Mutating an antibody Fv against a Methylovorus DUF2171 protein

The target is a DUF2171 domain-containing protein from Methylovorus: MSVSHAILPGMPVLSAQNTKVGTVDGLEGTNLIKLTKDEQGQHHYIPKDWVASTDNAEVKLSCDEKRAVSEWLTQPN

The starting antibody Fv is: VH: EVQLLESGGGLVQPGGSLRLSCAASGFTFSEYYMAWVRQAPGKGLEWVSRIYGLENLIHYADSVKGRFTISRDNSKNTLYLQMNSLRAEDTAVYYCAGASLVEDDDGFLWVESYYQHWGQGTLVTVSS VL: DIQMTQSPSSLSASVGDRVTITCRASQSIYDYLAWYQQKPGKAPKLLIYKASTLQTGVPSRFSGSGSGTEFSLTISGLQPDDFATYYCQQYQGSPVTFGQGTKVEIK

Predicted starting complex, target first:
């Protein structure tokens, strides 16, 4: 059975324009999604509230990539 | 009612291969996230690999990456671990373990990777 | 990786005793901590998840507490069935990691 509402480690995280923002590493606390390390070895954290859908084993955000990168966290709150 | 039963362990020489199986019953296998966890004799527990219900969501511990391959066959309710290029440090009891999804307040399902169900284990001994 | 350190490594206790085992994480894991009981020759058994929530069927003499980096498992009124090795496990980070174990022995 496919789980269409799941947010799972390894799922790609895409902007509203389908550009890749990161890859799910897991939850951080109750409100944040932790992304796997980037090329500099840095984790980033995005609000769960940004998630628009999880169809097709992808986490689709409601915002564009520029906003995501400008507002994402480098440490949890 | 939930049962996980591992098989396929045994004695093998370094460099050899083994394939472990884990037969599952008593739950909806496709809804559970499966893992292999091992325990060297007299030692603690070490996570080895996990596989989610979606293809391509597979993860390995660094110590086994490139040598072990996890897979599942939902039509047979069976989890597998193909172990190649075995080393003495791979000697352990290998447990099959399962985790369910957890629904958050927003209705999204998450894997919280603590394991509700464990098999009894199968011993793999890698020795000359 | 998030390192989990249990203490003590072992302890001796009598039936009826109150026993406390501690687990320390190398960085905050919030409340994403589980406790397992393992008897010789047997698989681990989940006791507690989310730091303090008892798994179904686990006796109420088991309790968990803590958040962040410091956690404890308490057994109030130790029973003969409770002599075992106990492991904590974090599931905040990837990979998941276990403590080294605490053996609870009969005094």
């Amino acid at each position: 059975m496919s789980v269409s509402h799941a947010i799972l480690p390894g799922m790609p995280v895409l902007s509203a324009q389908n550009t890749k923002v990161g890859t799910v590493d897991g939850l951080e606390g109750t409100n944040l999604i932790k992304l796997t390390k980037d090329e500099q070895g840095q984790h980033h954290y995005i609000p769960k509230d940004w998630v628009a859908s999880t169809d097709n084993a992808e986490v689709k955000l409601s915002c564009d990539e520029k906003r995501a990168v400008s507002e994402w966290l480098t440490q949890p709150n | 009612e939930v049962q996980l039963l591992e098989s396929g362990g045994g004695l093998v020489q370094p460099g050899g291969s083994l394939r472990l199986s884990c037969a599952a019953s008593g739950f909806t296998f496709s809804e559970y996230y499966m893992a292999w966890v091992r325990q060297a004799p007299g030692k603690g527990l070490e996570w080895v690999s996990r596989i989610y219900g979606l293809e391509n969501l597979i993860h390995y511990a660094d110590s086994v990456k490139g040598r072990f391959t996890i897979s599942r066959d939902n039509s047979k309710n069976t989890l597998y671990l193909q172990m190649n290029s075995l080393r003495a440090e791979d000697t352990a009891v290998y447990y099959c373990a399962g985790a369910s999804l957890v629904e958050d307040d927003d209705g999204f399902l998450w894997v919280e990777s603590y394991y509700q169900h464990w098999g009894q284990g199968t011993l793999v001994t890698v020795s000359s | 990786d998030i390192q989990m350190t249990q203490s003590p490594s072992s302890l001796s206790a009598s039936v009826g005793d109150r026993v406390t085992i501690t687990c320390r994480a190398s960085q905050s894991i919030y409340d994403y901590l589980a406790w397992y009981q393992q008897k010789p020759g047997k698989a681990p058994k989940l006791l507690i998840y989310k730091a303090s929530t008892l798994q179904t069927g686990v006796p109420s003499r088991f309790s968990g507490s803590g958040s962040g980096t410091e956690f404890s498992l308490t057994i109030s009124g130790l029973q003969p069935d409770d002599f075992a090795t106990y492991y904590c496990q974090q599931y905040q980070g990837s990979p998941v990691t276990f403590g080294q174990g605490t053996k609870v022995e009969i005094k």

The site includes the target's N-terminal stretch from Met1 to Met11, a strand and loop from Asp25 to Thr30, the strand residue Ile33, and the helical residues Lys48 and Asp49. It offers hydrophobic side chains, backbone groups and charges of both signs.

All structures and binding outcomes here come from computation, not experiment. Binder residues carry H: or L: for the heavy or light chain, target residues have no prefix, and numbering is sequential along each chain. Each trial is made from and compared with the running best, initially the starting Fv, which cannot be reliably placed on the target.

1. H:S30T in CDR-H1 and H:L101E in CDR-H3 are together predicted to impair binding. The first adds a methyl group, and the second replaces a hydrophobic side chain with an acid. Neither design has a dependable pose, so contacts cannot explain the result.

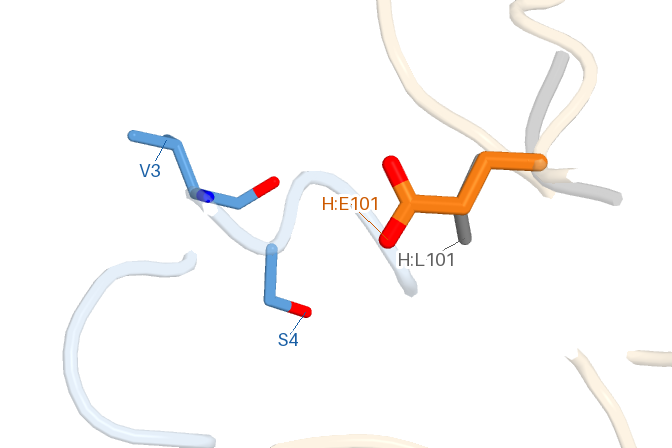
H:L101E near target Val3 and Ser4, with the old binder laid onto the new pose, the old side chain gray, the new one orange and target residues blue. Dashes in these pictures mark polar contacts in a single prediction; the discussion ignores those that don't recur across predictions.

2. Pairing H:Y52R in CDR-H2 with H:L109W in CDR-H3 is expected to reduce affinity. One loop gains a positive charge and the other a bulky ring. The pose stays uncertain, and either mutation could be responsible.

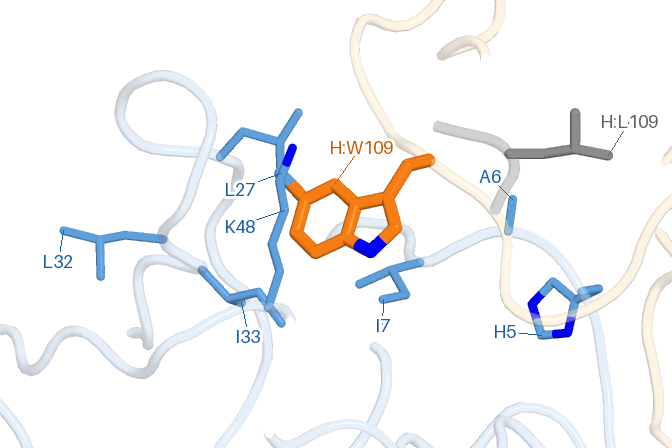
H:L109W with target residues including Ala6, Ile7, Leu27 and Ile33.

3. H:Y52W in CDR-H2 and H:D106N in CDR-H3 are predicted to leave binding about the same. Enlarging the aromatic ring and neutralizing the acid yield no settled pose, and the starting Fv remains the running best.

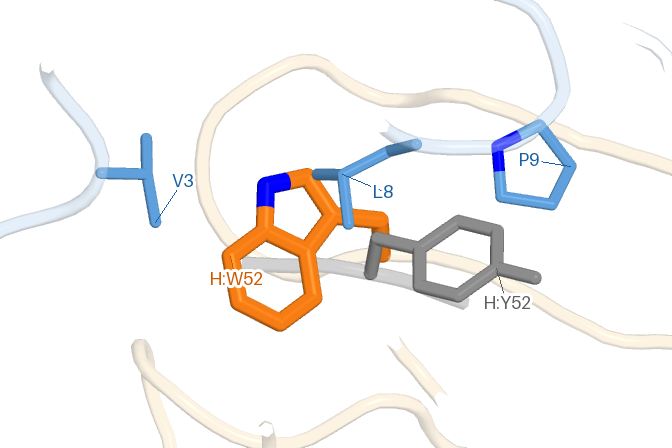
H:Y52W beside target Val3, Leu8 and Pro9.

4. The combination of H:Y33M in CDR-H1 and H:L109H in CDR-H3 is predicted to impair binding. No trustworthy contacts explain why. Both replacements of H:Leu109 introduce rings, but each comes with a second mutation, so a preference for leucine is only a possibility.

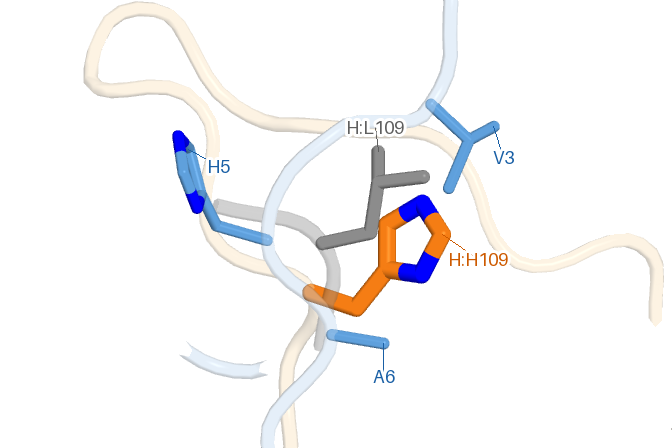
H:L109H beside target Val3, His5 and Ala6.

5. On its own, H:L101E is expected to reduce affinity. This mutation from trial 1 is therefore unfavorable even without H:S30T. A carboxylate may be poorly accommodated in this part of CDR-H3, though the pose is too uncertain to confirm that.

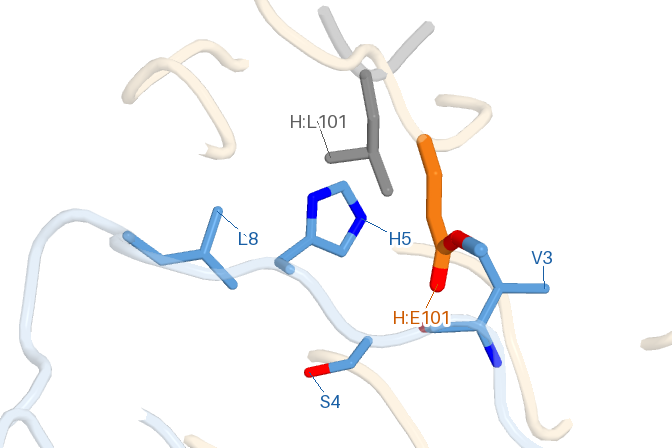
H:L101E with target Val3, Ser4, His5 and Leu8.

6. L:S94N in CDR-L3 is predicted to improve binding greatly. The Fv now takes a well-defined pose, with L:Asn94 hydrogen bonding to the backbone and side chain of target Asp25. Asparagine reaches farther than serine and has separate donor and acceptor groups, which plausibly lets it anchor the loop to this strand. The variant becomes the running best.

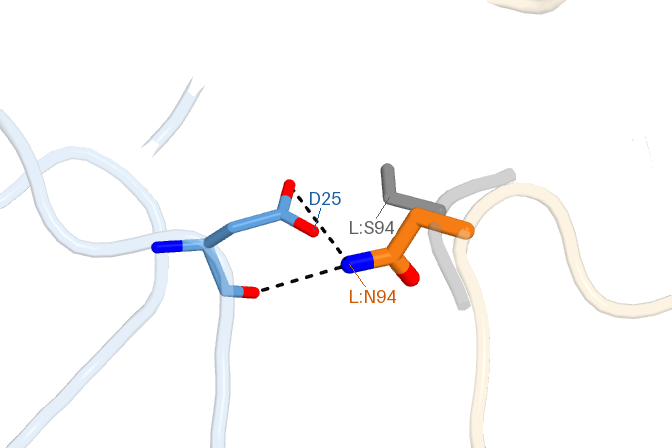
L:S94N beside target Asp25.

7. L:Y30S in CDR-L1 is expected to reduce affinity sharply. In the running best, L:Tyr30 hydrogen bonds to target Glu28 and lies against Glu28 and Gly29. With serine, the complex loses its defined arrangement. Serine keeps a hydroxyl but probably lacks the reach and flat surface needed here, so tyrosine stays.

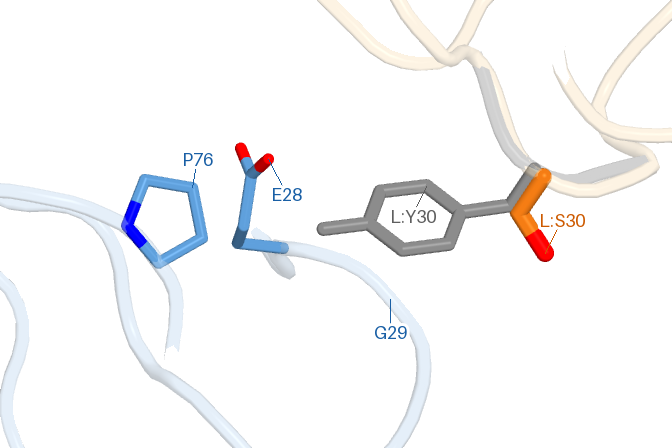
L:Y30S laid onto the earlier pose, with target Glu28, Gly29 and Pro76.

8. Together, H:Y52F in CDR-H2 and H:F108L in CDR-H3 are expected to enhance affinity. H:Tyr52 rests on target Val3 and Leu8, whereas H:Phe52 rests on Leu8 and Pro9, a nonpolar surface that may suit a ring without a hydroxyl. H:Leu108 keeps the phenylalanine's contacts with Ile7 and Lys48, gives up Val51 and Thr54, and reaches Val3. Elsewhere, H:Tyr33 meets Leu8 and H:Trp110 meets Ile33, while H:Leu109 loses a backbone hydrogen bond to His5 and H:Val111 leaves Pro9. The benefit may come from this broad repacking and cannot be assigned to either mutation. Both are carried forward.

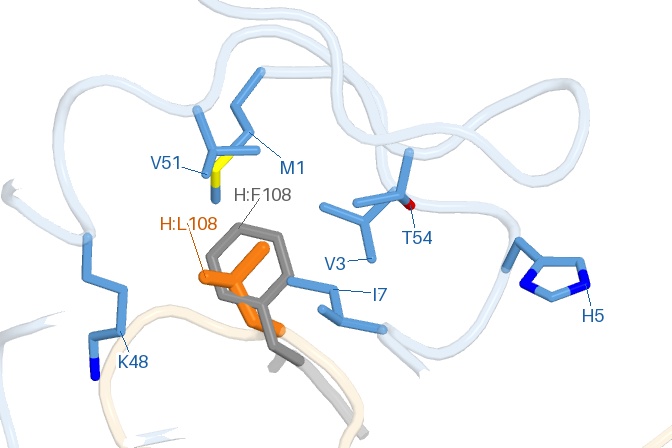
H:F108L with target residues including Val3, Ile7, Lys48, Val51 and Thr54.

9. The CDR-H3 mutations H:D104N and H:D106E are predicted to impair binding severely. Each original aspartate forms a salt bridge with target Lys48, and H:Asp106 also packs against it. Their replacements only graze the lysine. Asparagine lacks the charge, and the longer glutamate may hold its charge out of position. H:Leu108 also loses Lys48 and H:Trp110 loses Ile33, although H:Leu54 gains contact with Val3. Neither mutation is kept.

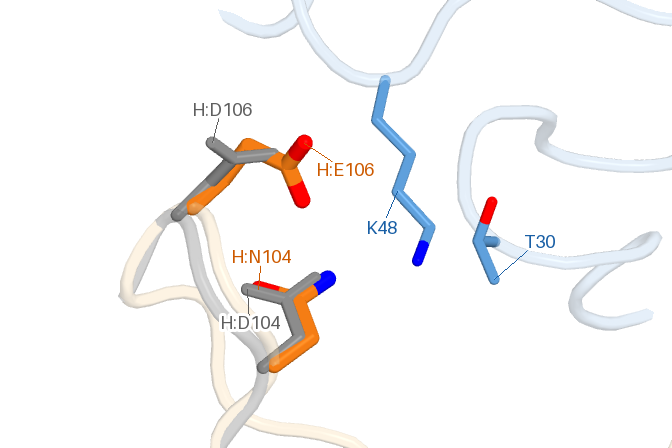
H:D104N and H:D106E with target Thr30 and Lys48.

10. Combining H:E55M in CDR-H2 with L:Y32S in CDR-L1 is expected to reduce affinity greatly. H:Glu55 hydrogen bonds to target His5 and lies against it, whereas methionine contacts Val3, Leu8 and Ala57. L:Tyr32 covers Gly29 and hydrogen bonds to its backbone, while the short serine makes no lasting contact. The pose shifts, adding N-terminal contacts such as H:Glu31 with Met1 but removing the packing of H:Phe52 on Pro9, H:Leu108 on Lys48 and L:Gln92 on Glu28. The new contacts apparently fail to offset the losses, and the running best stands.

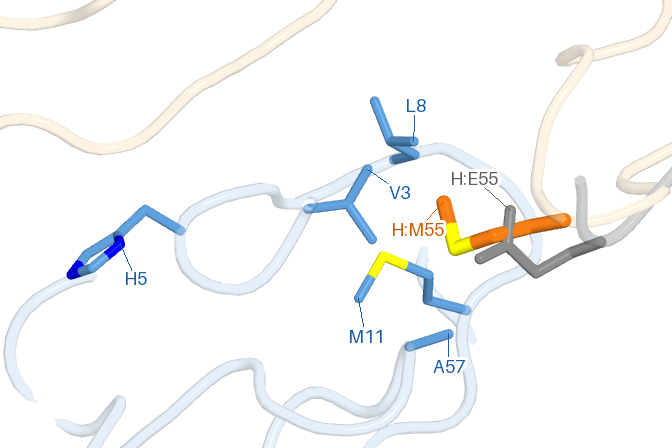
H:E55M with target Val3, His5, Leu8, Met11 and Ala57.

11. H:L57I in CDR-H2 and L:Y30P in CDR-L1 are predicted to impair binding strongly. H:Leu57 originally sits against target Leu8 and Gly10, and L:Tyr30 against Glu28 and Gly29, but the variant cannot be placed reliably. Isoleucine branches closer to the backbone, and proline removes the phenol and constrains the loop. Trial 7 suggests that losing the tyrosine could suffice, leaving the effect of H:L57I unknown.

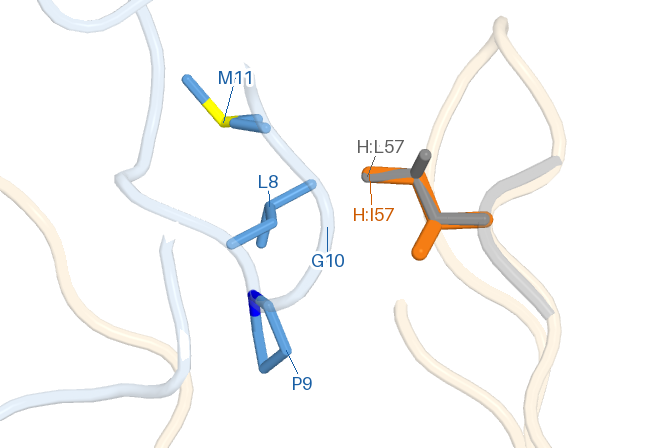
H:L57I laid onto the earlier pose, with target Leu8, Pro9, Gly10 and Met11.

12. The light-chain pair L:Y30R and L:N94H is expected to reduce affinity steeply. It replaces residues that hydrogen bond to target Glu28 and Asp25, and no dependable pose remains. Arginine and histidine might seem good partners for acids, but shape and hydrogen-bond geometry may matter more than charge along this strand. Both are discarded.

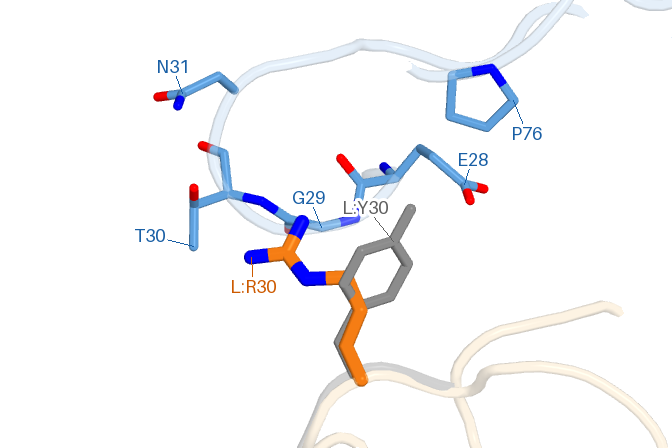
L:Y30R laid onto the earlier pose, with target residues including Glu28, Gly29 and Thr30.

13. H:E55F in CDR-H2 is predicted to impair binding. Like methionine in trial 10, phenylalanine exchanges the hydrogen bond and packing with target His5 for contacts with Val3, Leu8 and Ala57. H:Leu54 also reaches Val3. The polar interaction seems worth more than this added hydrophobic contact, and glutamate stays. The larger loss in trial 10 may reflect L:Y32S, although the replacements at H:Glu55 also differ.

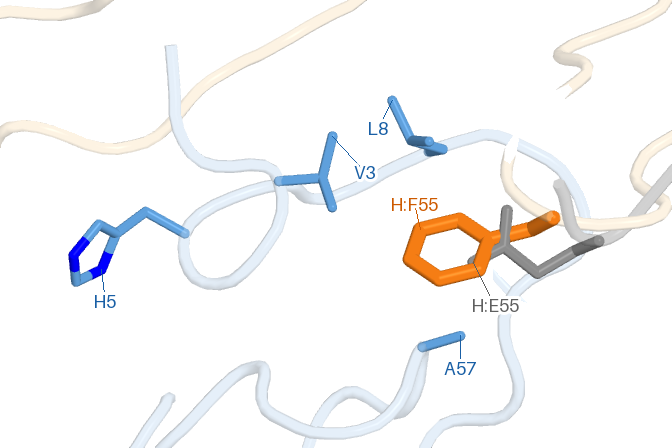
H:E55F with target Val3, His5, Leu8 and Ala57.

14. H:L54I in CDR-H2 and H:D106M in CDR-H3 are jointly expected to enhance affinity. H:Leu54 has no persistent target contact, and isoleucine only brushes His5. H:Met106 gives up the aspartate's salt bridge but lies against both Lys48 and Asp49, while neighboring H:Asp105 gains a salt bridge to Lys48. The loop thus appears to keep its charge pairing while adding packing and removing an acid near Asp49. Neither mutation is tested alone, and both enter the running best.

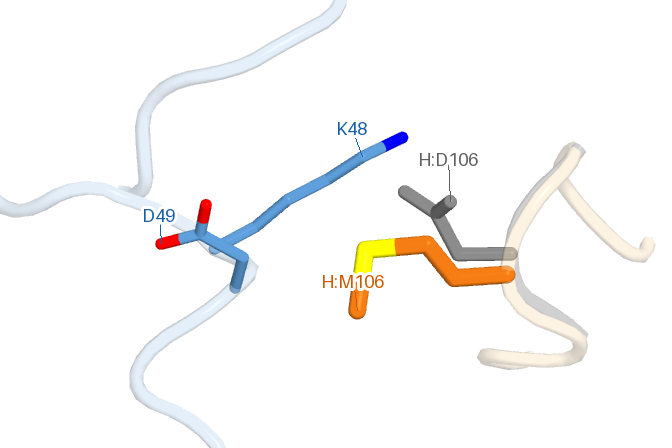
H:D106M beside target Lys48 and Asp49.

15. Introducing H:W110Y in CDR-H3 and L:Q92R in CDR-L3 is predicted to impair binding greatly. H:Trp110 spans target Ile7, Leu27 and Ile33. L:Gln92 lies against Glu28 and hydrogen bonds to it and to the backbone of Leu27 and Gly29. The variant has no reliable pose. Tyrosine may cover the hydrophobic patch less fully, and arginine's side chain cannot accept hydrogen bonds as glutamine's can, but their separate effects are unknown. Neither is kept.

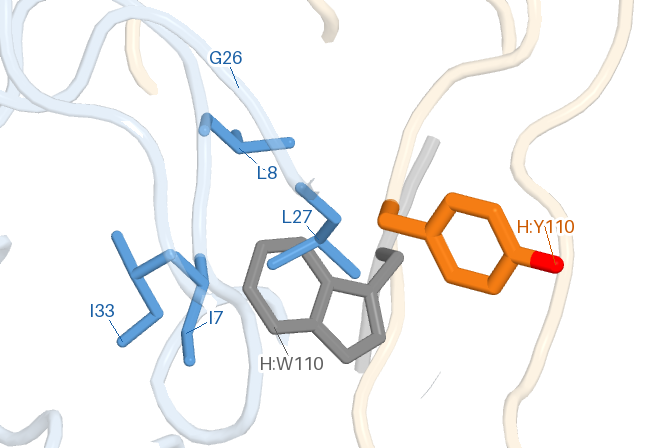
H:W110Y with target Ile7, Leu8, Gly26, Leu27 and Ile33.

The overall best is the design from trial 14, carrying H:Y52F, H:L54I, H:D106M, H:F108L and L:S94N. It has a confidently modelled interface and is predicted to bind far better than the starting Fv.

Its sequence is: VH: EVQLLESGGGLVQPGGSLRLSCAASGFTFSEYYMAWVRQAPGKGLEWVSRIFGIENLIHYADSVKGRFTISRDNSKNTLYLQMNSLRAEDTAVYYCAGASLVEDDMGLLWVESYYQHWGQGTLVTVSS VL: DIQMTQSPSSLSASVGDRVTITCRASQSIYDYLAWYQQKPGKAPKLLIYKASTLQTGVPSRFSGSGSGTEFSLTISGLQPDDFATYYCQQYQGNPVTFGQGTKVEIK

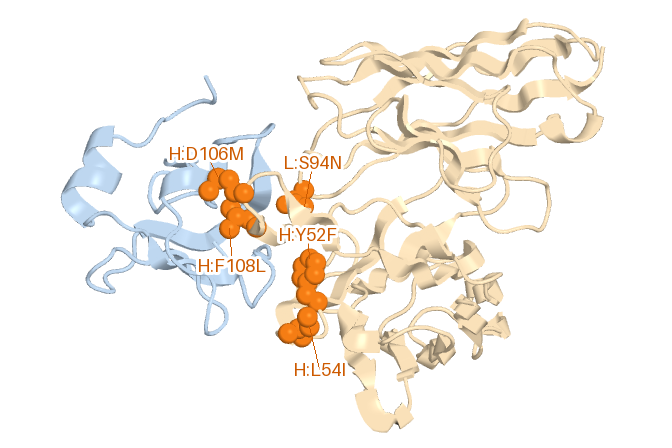
The final complex, with the target pale blue, the binder pale orange and side chains that differ from the start as orange spheres.

Along target Asp25 to Gly29, the predictions favor neutral hydrogen-bonding side chains from the light chain. L:Asn94, the only improvement isolated as a single mutation, bonds to the Asp25 backbone in the final model. L:Gln92 engages Leu27 through Gly29, and L:Tyr30 and L:Tyr32 combine ring packing with hydrogen bonds around Glu28 and Gly29. Variants that put serine, proline or basic residues at these positions fare much worse.

On the hydrophobic surface, the predictions favor aromatic and aliphatic heavy-chain residues. H:Tyr33, H:Phe52, H:Leu57 and H:His59 cover Leu8 to Gly10. H:Leu101, H:Leu108 and H:Leu109 line the N-terminal loop, with a backbone hydrogen bond from H:Leu109 to Ile7, and H:Trp110 bridges Ile7, Leu27 and Ile33. An acid in place of H:Leu101 and a hydrophobic residue in place of H:Glu55 are best avoided.

At target Lys48, the predictions favor salt bridges from H:Asp104 and H:Asp105, flanked by nonpolar packing from H:Met106 and H:Leu108. An acid here appears replaceable when a neighbor takes over its role, but changes that leave the lysine without an acidic partner are disfavored.